The target was a lipocalin-like domain-containing protein from Marinilabiliaceae.

Target sequence: MENVNGFWRFNEEFDYGRKVGEVRLFQDGEDISGILVFKEWDENEEFIMVRCHLEGSLKGNKLEFKDLKTKLLLGKEGDEYLPESREGVINELGQIVGSTIDAEGVSGIFVMERYK

Starting minibinder sequence: MLEVIMKLGDHTRTIRIDIDDSIKVVRFVRKEDGVVTVNLWLDNGDSYTIVLTEDGDVVIESNVSLDNVEVIVN

Predicted starting complex, target first:
Amino acid sequence: MENVNGFWRFNEEFDYGRKVGEVRLFQDGEDISGILVFKEWDENEEFIMVRCHLEGSLKGNKLEFKDLKTKLLLGKEGDEYLPESREGVINELGQIVGSTIDAEGVSGIFVMERYK
Amino acid sequence: MLEVIMKLGDHTRTIRIDIDDSIKVVRFVRKEDGVVTVNLWLDNGDSYTIVLTEDGDVVIESNVSLDNVEVIVN
């Protein structure tokens, strides 16, 4: 069983911007939970900050997880963050690399890397 | 008692969280783009995200109640 428990740097690229932040993952067998906190920039240099609860599973080297209980920490009037899901694999470098999926399909690519 | 001192520009804020002294905490600090963010990861599974802005506003979120949290303007 791969071990993903711990602290991860989080980076995600998508057509309209990027996210930078961190994830704390908890693992109980195949069951994954956690907290994702990130800053997201749009194409206009404006940004929001979001904290999400995570829930997911790890099967082999494949990690799937989704945003729950999202909270907008900072943003302008009218800003909101809609929950997304993510699926990725643990690569040879120990990174988790995958795709972010919204209601319209694959919206971006993410990379998670353990802190030193 | 856990105490976090955050500073950005002319603003200083002290965040006090009344927790058992035996609880270990991992702190992550990020300073960029006019904000300071502190994530506190407690070994009992609790966590706090604290953000200080250039305007002096403090935002705090957690997976538990904030009743034990005090924000002090210095």
């Amino acid at each position: 069983m791969e071990n993903v428990n711990g602290f991860w740097r989080f980076n995600e690229e998508f057509d309209y911007g990027r996210k930078v932040g961190e994830v704390r993952l908890f693992q109980d067998g195949e069951d994954i939970s956690g907290i994702l906190v990130f800053k997201e920039w749009d194409e206009n240099e404006e940004f929001i900050m979001v904290r999400c609860h995570l829930e997911g599973s790890l099967k082999g080297n494949k990690l799937e997880f989704k945003d729950l209980k999202t909270k907008l920490l900072l943003g302008k009037e009218g800003d909101e963050y809609l929950p997304e899901s993510r699926e990725g694999v643990i690569n040879e470098l120990g990174q988790i690399v995958g795709s972010t999926i919204d209601a319209e399909g694959v919206s971006g690519i993410f990379v998670m890397e353990r802190y030193k | 008692m856990l105490e976090v001192i955050m500073k950005l520009g002319d603003h200083t804020r002290t965040i006090r969280i009344d927790i058992d002294d035996s609880i270990k905490v991992v702190r992550f600090v990020r300073k960029e783009d006019g904000v300071v963010t502190v994530n506190l990861w407690l070994d009992n599974g609790d966590s706090y995200t604290i953000v200080l802005t250039e305007d002096g506003d403090v935002v705090i979120e957690s997976n538990v109640s904030l009743d034990n949290v005090e924000v002090i303007v210095n």

All structures and binding effects described here were computed, and none was measured.

The first variant carried V35->T in the binder's fourth strand, and its predicted affinity was far lower. V35 had rested against target F47, whereas the threonine variant could not be placed on the target with confidence. A hydroxyl may have suited this nonpolar contact poorly, at least in the starting sequence, which remained the incumbent.

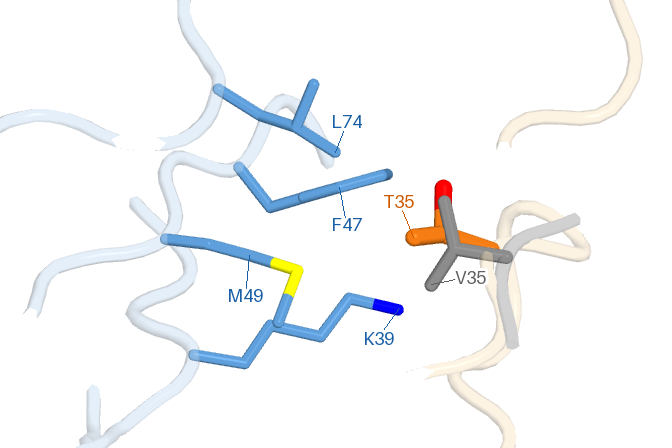
V35->T is overlaid on the earlier pose near target K39, F47 and M49, with the old side chain gray, the new orange and target residues blue. Throughout, dashed lines are the polar contacts of just the one model drawn; a bond that most other predictions lack is treated as absent in the text.

Combining V26->P with V35->T was predicted to boost binding, and this variant became the incumbent. Binder T35 now hydrogen-bonded to target K39 and packed against target F47 and M49, using both its polar and nonpolar parts. In a binder loop, P26 only grazed target F7, on which valine had packed. Since threonine alone had fared badly, the proline evidently mattered, perhaps by stiffening the loop, although its own contacts did not show why.

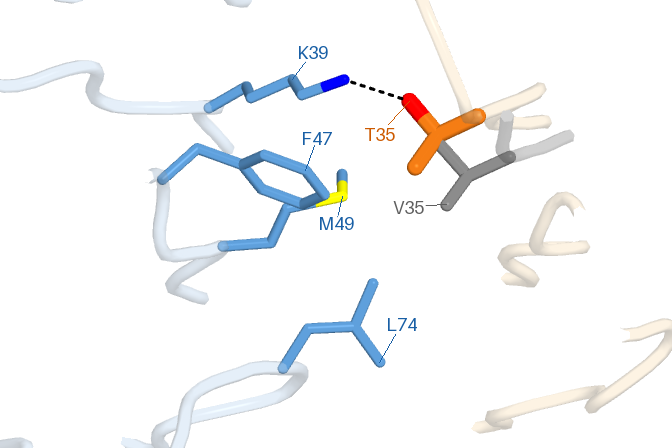
V35->T is shown with target K39, F47, M49 and L74.

With T53->E and E61->Q, the binder was much less likely to bind, by the model, and no reliable complex emerged. In the binder's fifth and sixth strands, T53 had packed against target L74, and E61 had formed a salt bridge with target K71. Placing a charge beside a leucine or removing one beside a lysine could each have been costly.

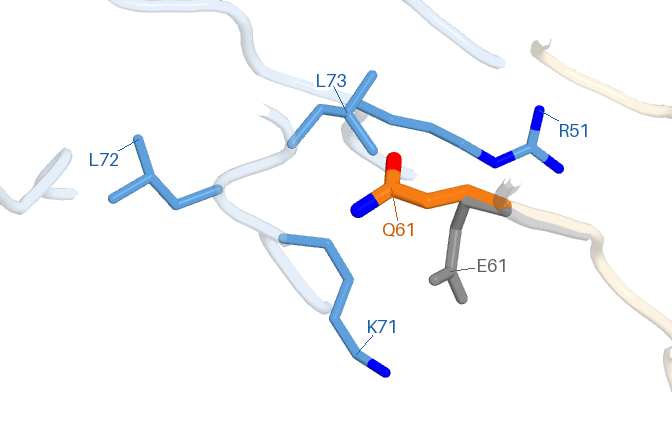
E61->Q is overlaid on the earlier pose near target R51, K71 and L73.

Predicted affinity was higher for E32->D, in the binder's third strand, and the mutation was kept. Aspartate lay against target K39 and W41 just as glutamate had, while binder P26 gained contact with target F7 and binder R30 lost contact with target G21. The shorter acid may have held its charge near the lysine with less flexibility, but the contacts offered no clear explanation.

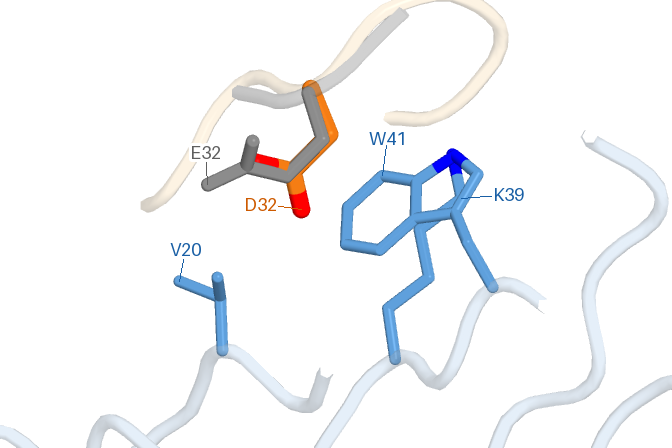
E32->D is shown with target V20, K39 and W41.

The pair N39->H and S62->I was predicted to diminish binding sharply, leaving the binding geometry uncertain. Binder N39, in the fourth strand, had hydrogen-bonded to target E22, while binder S62 had only brushed target R51. A bulkier ring might have spoiled that hydrogen bond, though the isoleucine could also have been responsible.

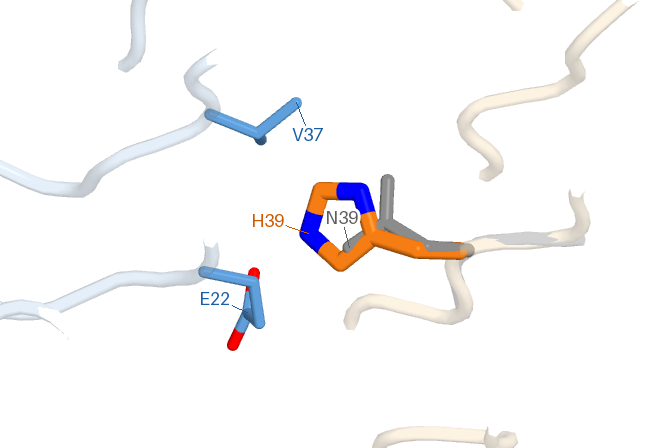
N39->H is overlaid on the earlier pose near target E22 and V37.

G45->A with T49->W, both in the fifth strand, gave far lower predicted affinity and no dependable pose. Binder G45 had scarcely reached target F26, but binder T49 had packed on target V37 and hydrogen-bonded to target R51. Tryptophan may have been too large for that space, although the loss of glycine's backbone freedom was another possible cause.

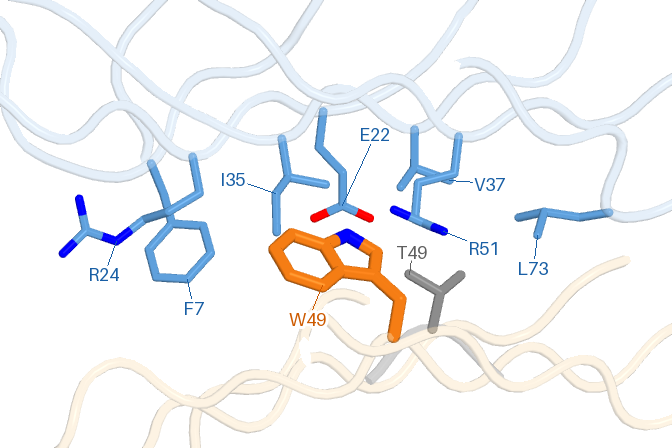
T49->W is shown with target residues including V37, R51 and L73.

A variant bearing S47->W and T49->Y was also far less likely to bind, by the model, and lacked a convincing pose. Both original binder residues had offered small hydroxyl groups to target R51. Two aromatic rings plausibly crowded the arginine and kept the surfaces apart.

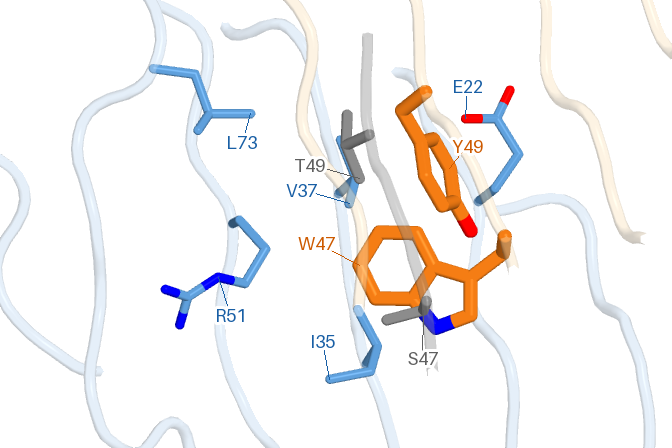
S47->W and T49->Y are shown with target residues including I35, V37 and R51.

On its own, E61->R was predicted to diminish binding greatly, and no trustworthy complex was found. Binder E61 had lain against target R51, K71 and L73. Reversing its charge put a positive side chain beside two others, making repulsion a likely cause.

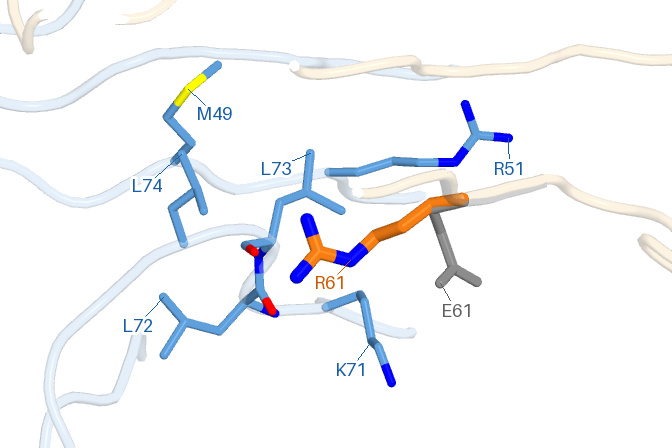
E61->R is overlaid on the earlier pose near target R51, K71 and L73.

Predicted affinity was much lower with R30->Y and E61->A, again without a well-defined pose. Binder R30, in the third strand, had packed on target V20 and formed a salt bridge with target E22, while binder E61 had faced the target's basic patch. The variant removed complementary charges at two sites, and their effects could not be separated.

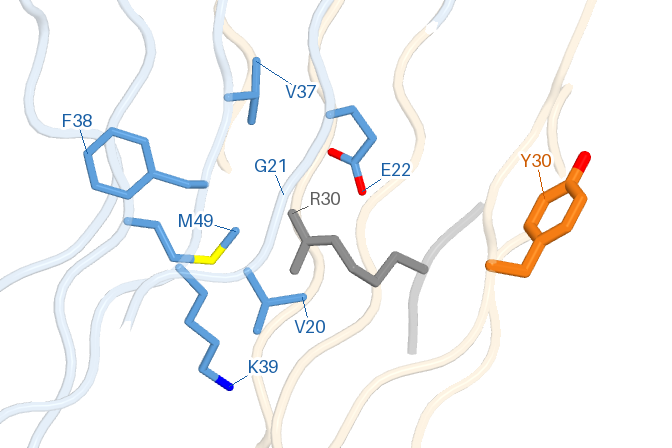
R30->Y is overlaid on the earlier pose near target V20, G21 and E22.

Together, G34->S and V51->I made the binder more likely to bind, by the model, and both were carried forward. In a binder loop, G34 had hardly touched target K39, whereas serine hydrogen-bonded to it and packed on target F47. In the fifth strand, binder V51 had contacted only target M49, but isoleucine also reached target L73 and L74. Either modest enlargement could have helped, outweighing the contacts that binder D32 and D33 lost with target K39.

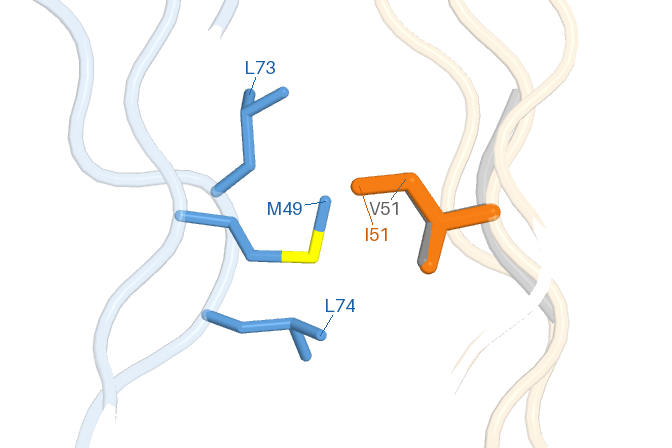
V51->I is shown with target M49, L73 and L74.

The mutation T35->I lowered predicted affinity and was not kept. Isoleucine still packed on target F47 and M49 but could not hydrogen-bond to target K39, and binder S34 lost its bond to that lysine too. In this version of the binder, the hydroxyl at position 35 apparently mattered more than added nonpolar bulk.

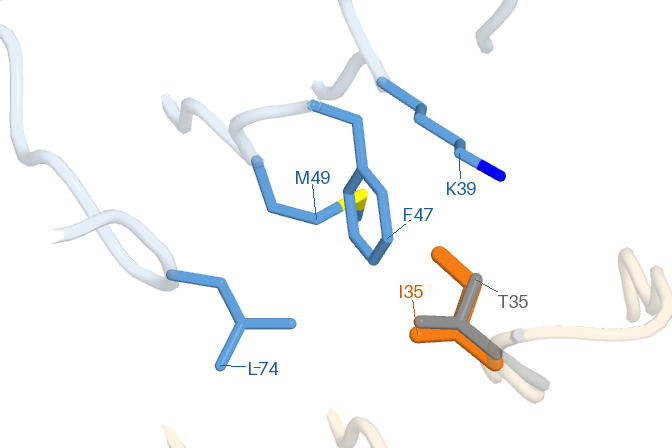
T35->I is shown with target K39, F47, M49 and L74.

Y48->I with E61->M was predicted to diminish binding severely, and the model could not settle on a complex. Binder Y48, in the fifth strand, had made only marginal contact with target R51. Methionine could not reproduce the salt bridge from binder E61 to target K71, so the result fitted a need for an acid there, although replacing the tyrosine might have disturbed the binder's fold.

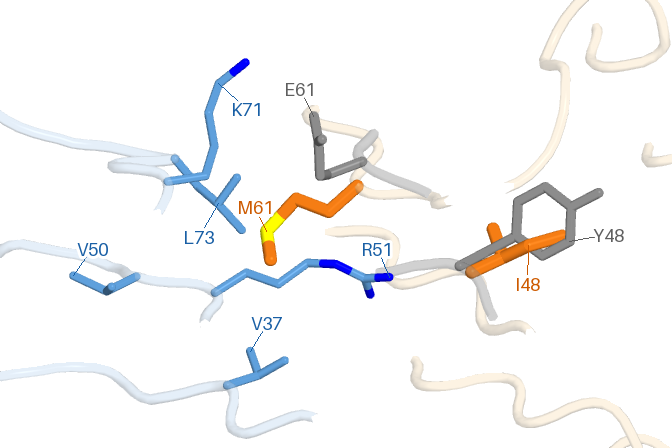
Y48->I and E61->M are overlaid on the earlier pose near target V37, R51 and K71.

I5->T left predicted affinity about the same, and the incumbent stayed. Neither residue at this position in the binder's first strand made lasting contact with the target, which probably explained the indifference.

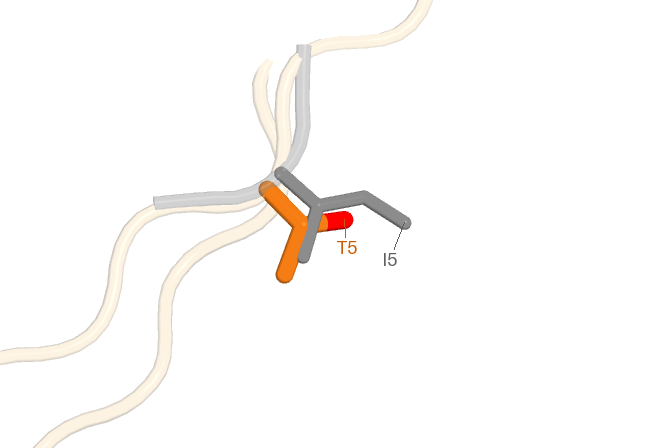
I5->T is shown, with no target residue close enough to draw.

With I19->V and W41->F, the binder was about as likely to bind, by the model, and neither mutation was retained. Binder position 19 lay in a loop away from the interface. In the fourth strand, binder W41 had covered target F7, E22, V23 and R24; phenylalanine kept F7 and R24 and traded the other two for target I35. A smaller aromatic ring seemed able to serve this patch.

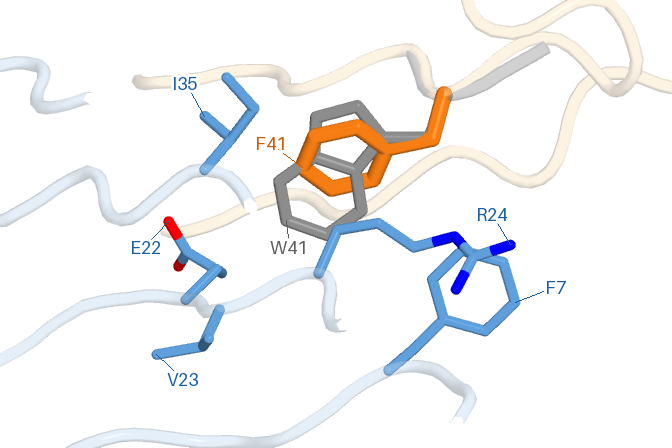
W41->F is shown with target F7, E22, V23, R24 and I35.

I23->L was predicted to make little difference to binding, so the incumbent stood. The mutation exchanged similar nonpolar side chains in a binder loop, and neither engaged the target consistently.

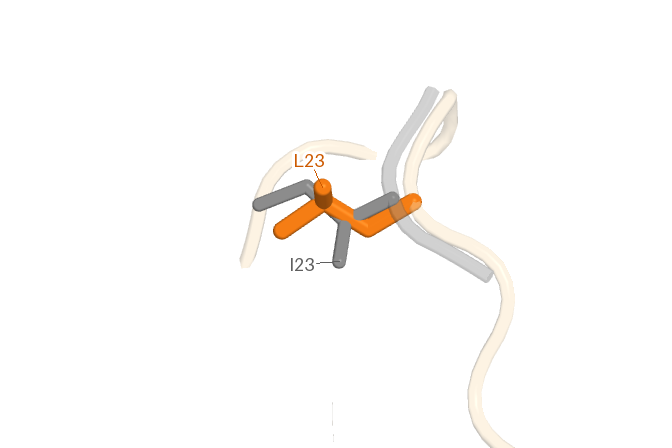
I23->L is shown, with no target residue near enough to draw.

Predicted affinity was essentially unchanged by T49->I and E54->K, which were set aside. Binder loop position 54 had no steady partner before or after. Binder I49 packed on target V37 and R51, but the hydrogen bonds from binder positions 47 and 49 to that arginine disappeared. New interactions may have compensated: binder E61 formed a salt bridge with target R51, and binder L42 made a backbone hydrogen bond with target R24. The hydroxyl at position 49 thus appeared dispensable, suggesting that size had been the difficulty with aromatic rings there.

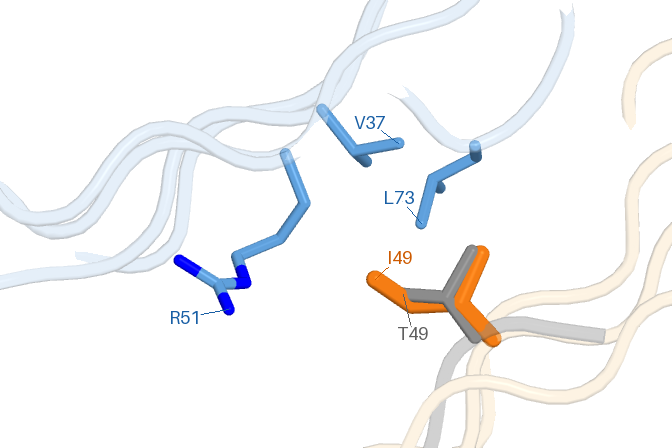
T49->I is shown with target V37, R51 and L73.

S34->D with E61->D neither boosted nor diminished predicted binding appreciably, and the incumbent was retained. Binder D34 still touched target F47 but lost the hydrogen bond to target K39. Binder D61 formed salt bridges with both target R51 and K71, where glutamate had bridged only to K71. These effects may have offset each other, and the result suggested that charge mattered more than length at position 61.

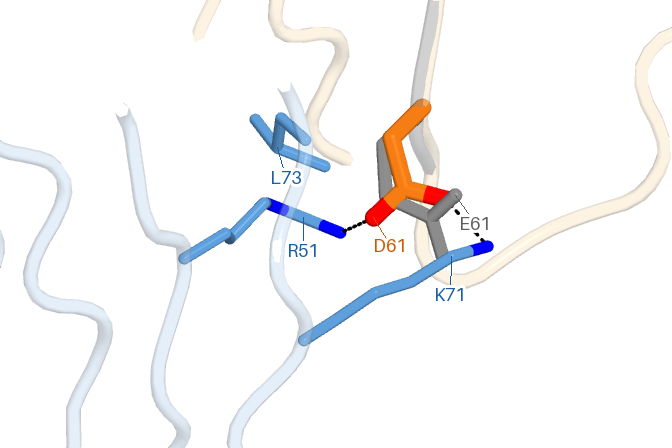
E61->D is shown with target R51, K71 and L73.

The best design therefore carried V26->P, E32->D, G34->S, V35->T and V51->I. Its predicted affinity was far higher than that of the starting design, and its interface was modelled with confidence.

Final sequence: MLEVIMKLGDHTRTIRIDIDDSIKVPRFVRKDDSTVTVNLWLDNGDSYTIILTEDGDVVIESNVSLDNVEVIVN

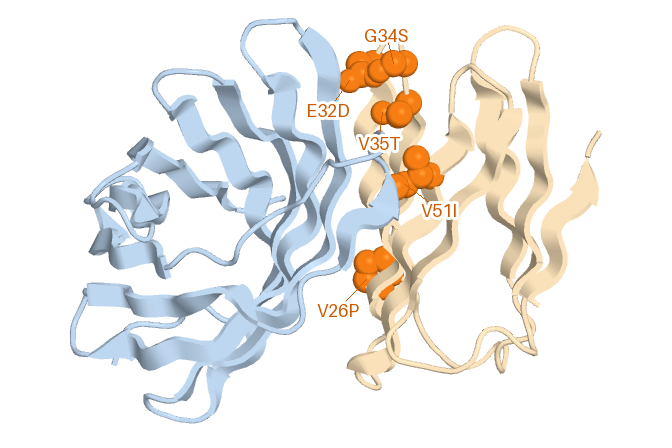
The final complex is shown with the target pale blue, the binder pale orange and the side chains that differ from the start as orange spheres.

The predictions favored a binder that laid its strands across the target's sheet and matched both its charged and nonpolar patches. Target K39 was served by a short acid at binder position 32 and hydroxyls at 34 and 35, although T35 was favored only in designs that also carried P26. Target E22 paired with binder R30 and N39. The basic patch of target R51 and K71 called for an acid at binder position 61, with compact side chains nearby at 47 and 49.

For the nonpolar surfaces, the model favored isoleucine at binder position 51 against target M49, L73 and L74, supported by binder T37, T53 and V59. Target F7 was covered by binder P26, F28 and an aromatic residue at 41, either tryptophan or phenylalanine. The clearest things to avoid were a positive charge at binder position 61 and, in the improved binder, isoleucine in place of T35. Neutral residues at 61, large rings at 47 or 49, and replacements for R30, N39 or T53 were also disfavored, though each was tested only alongside another mutation.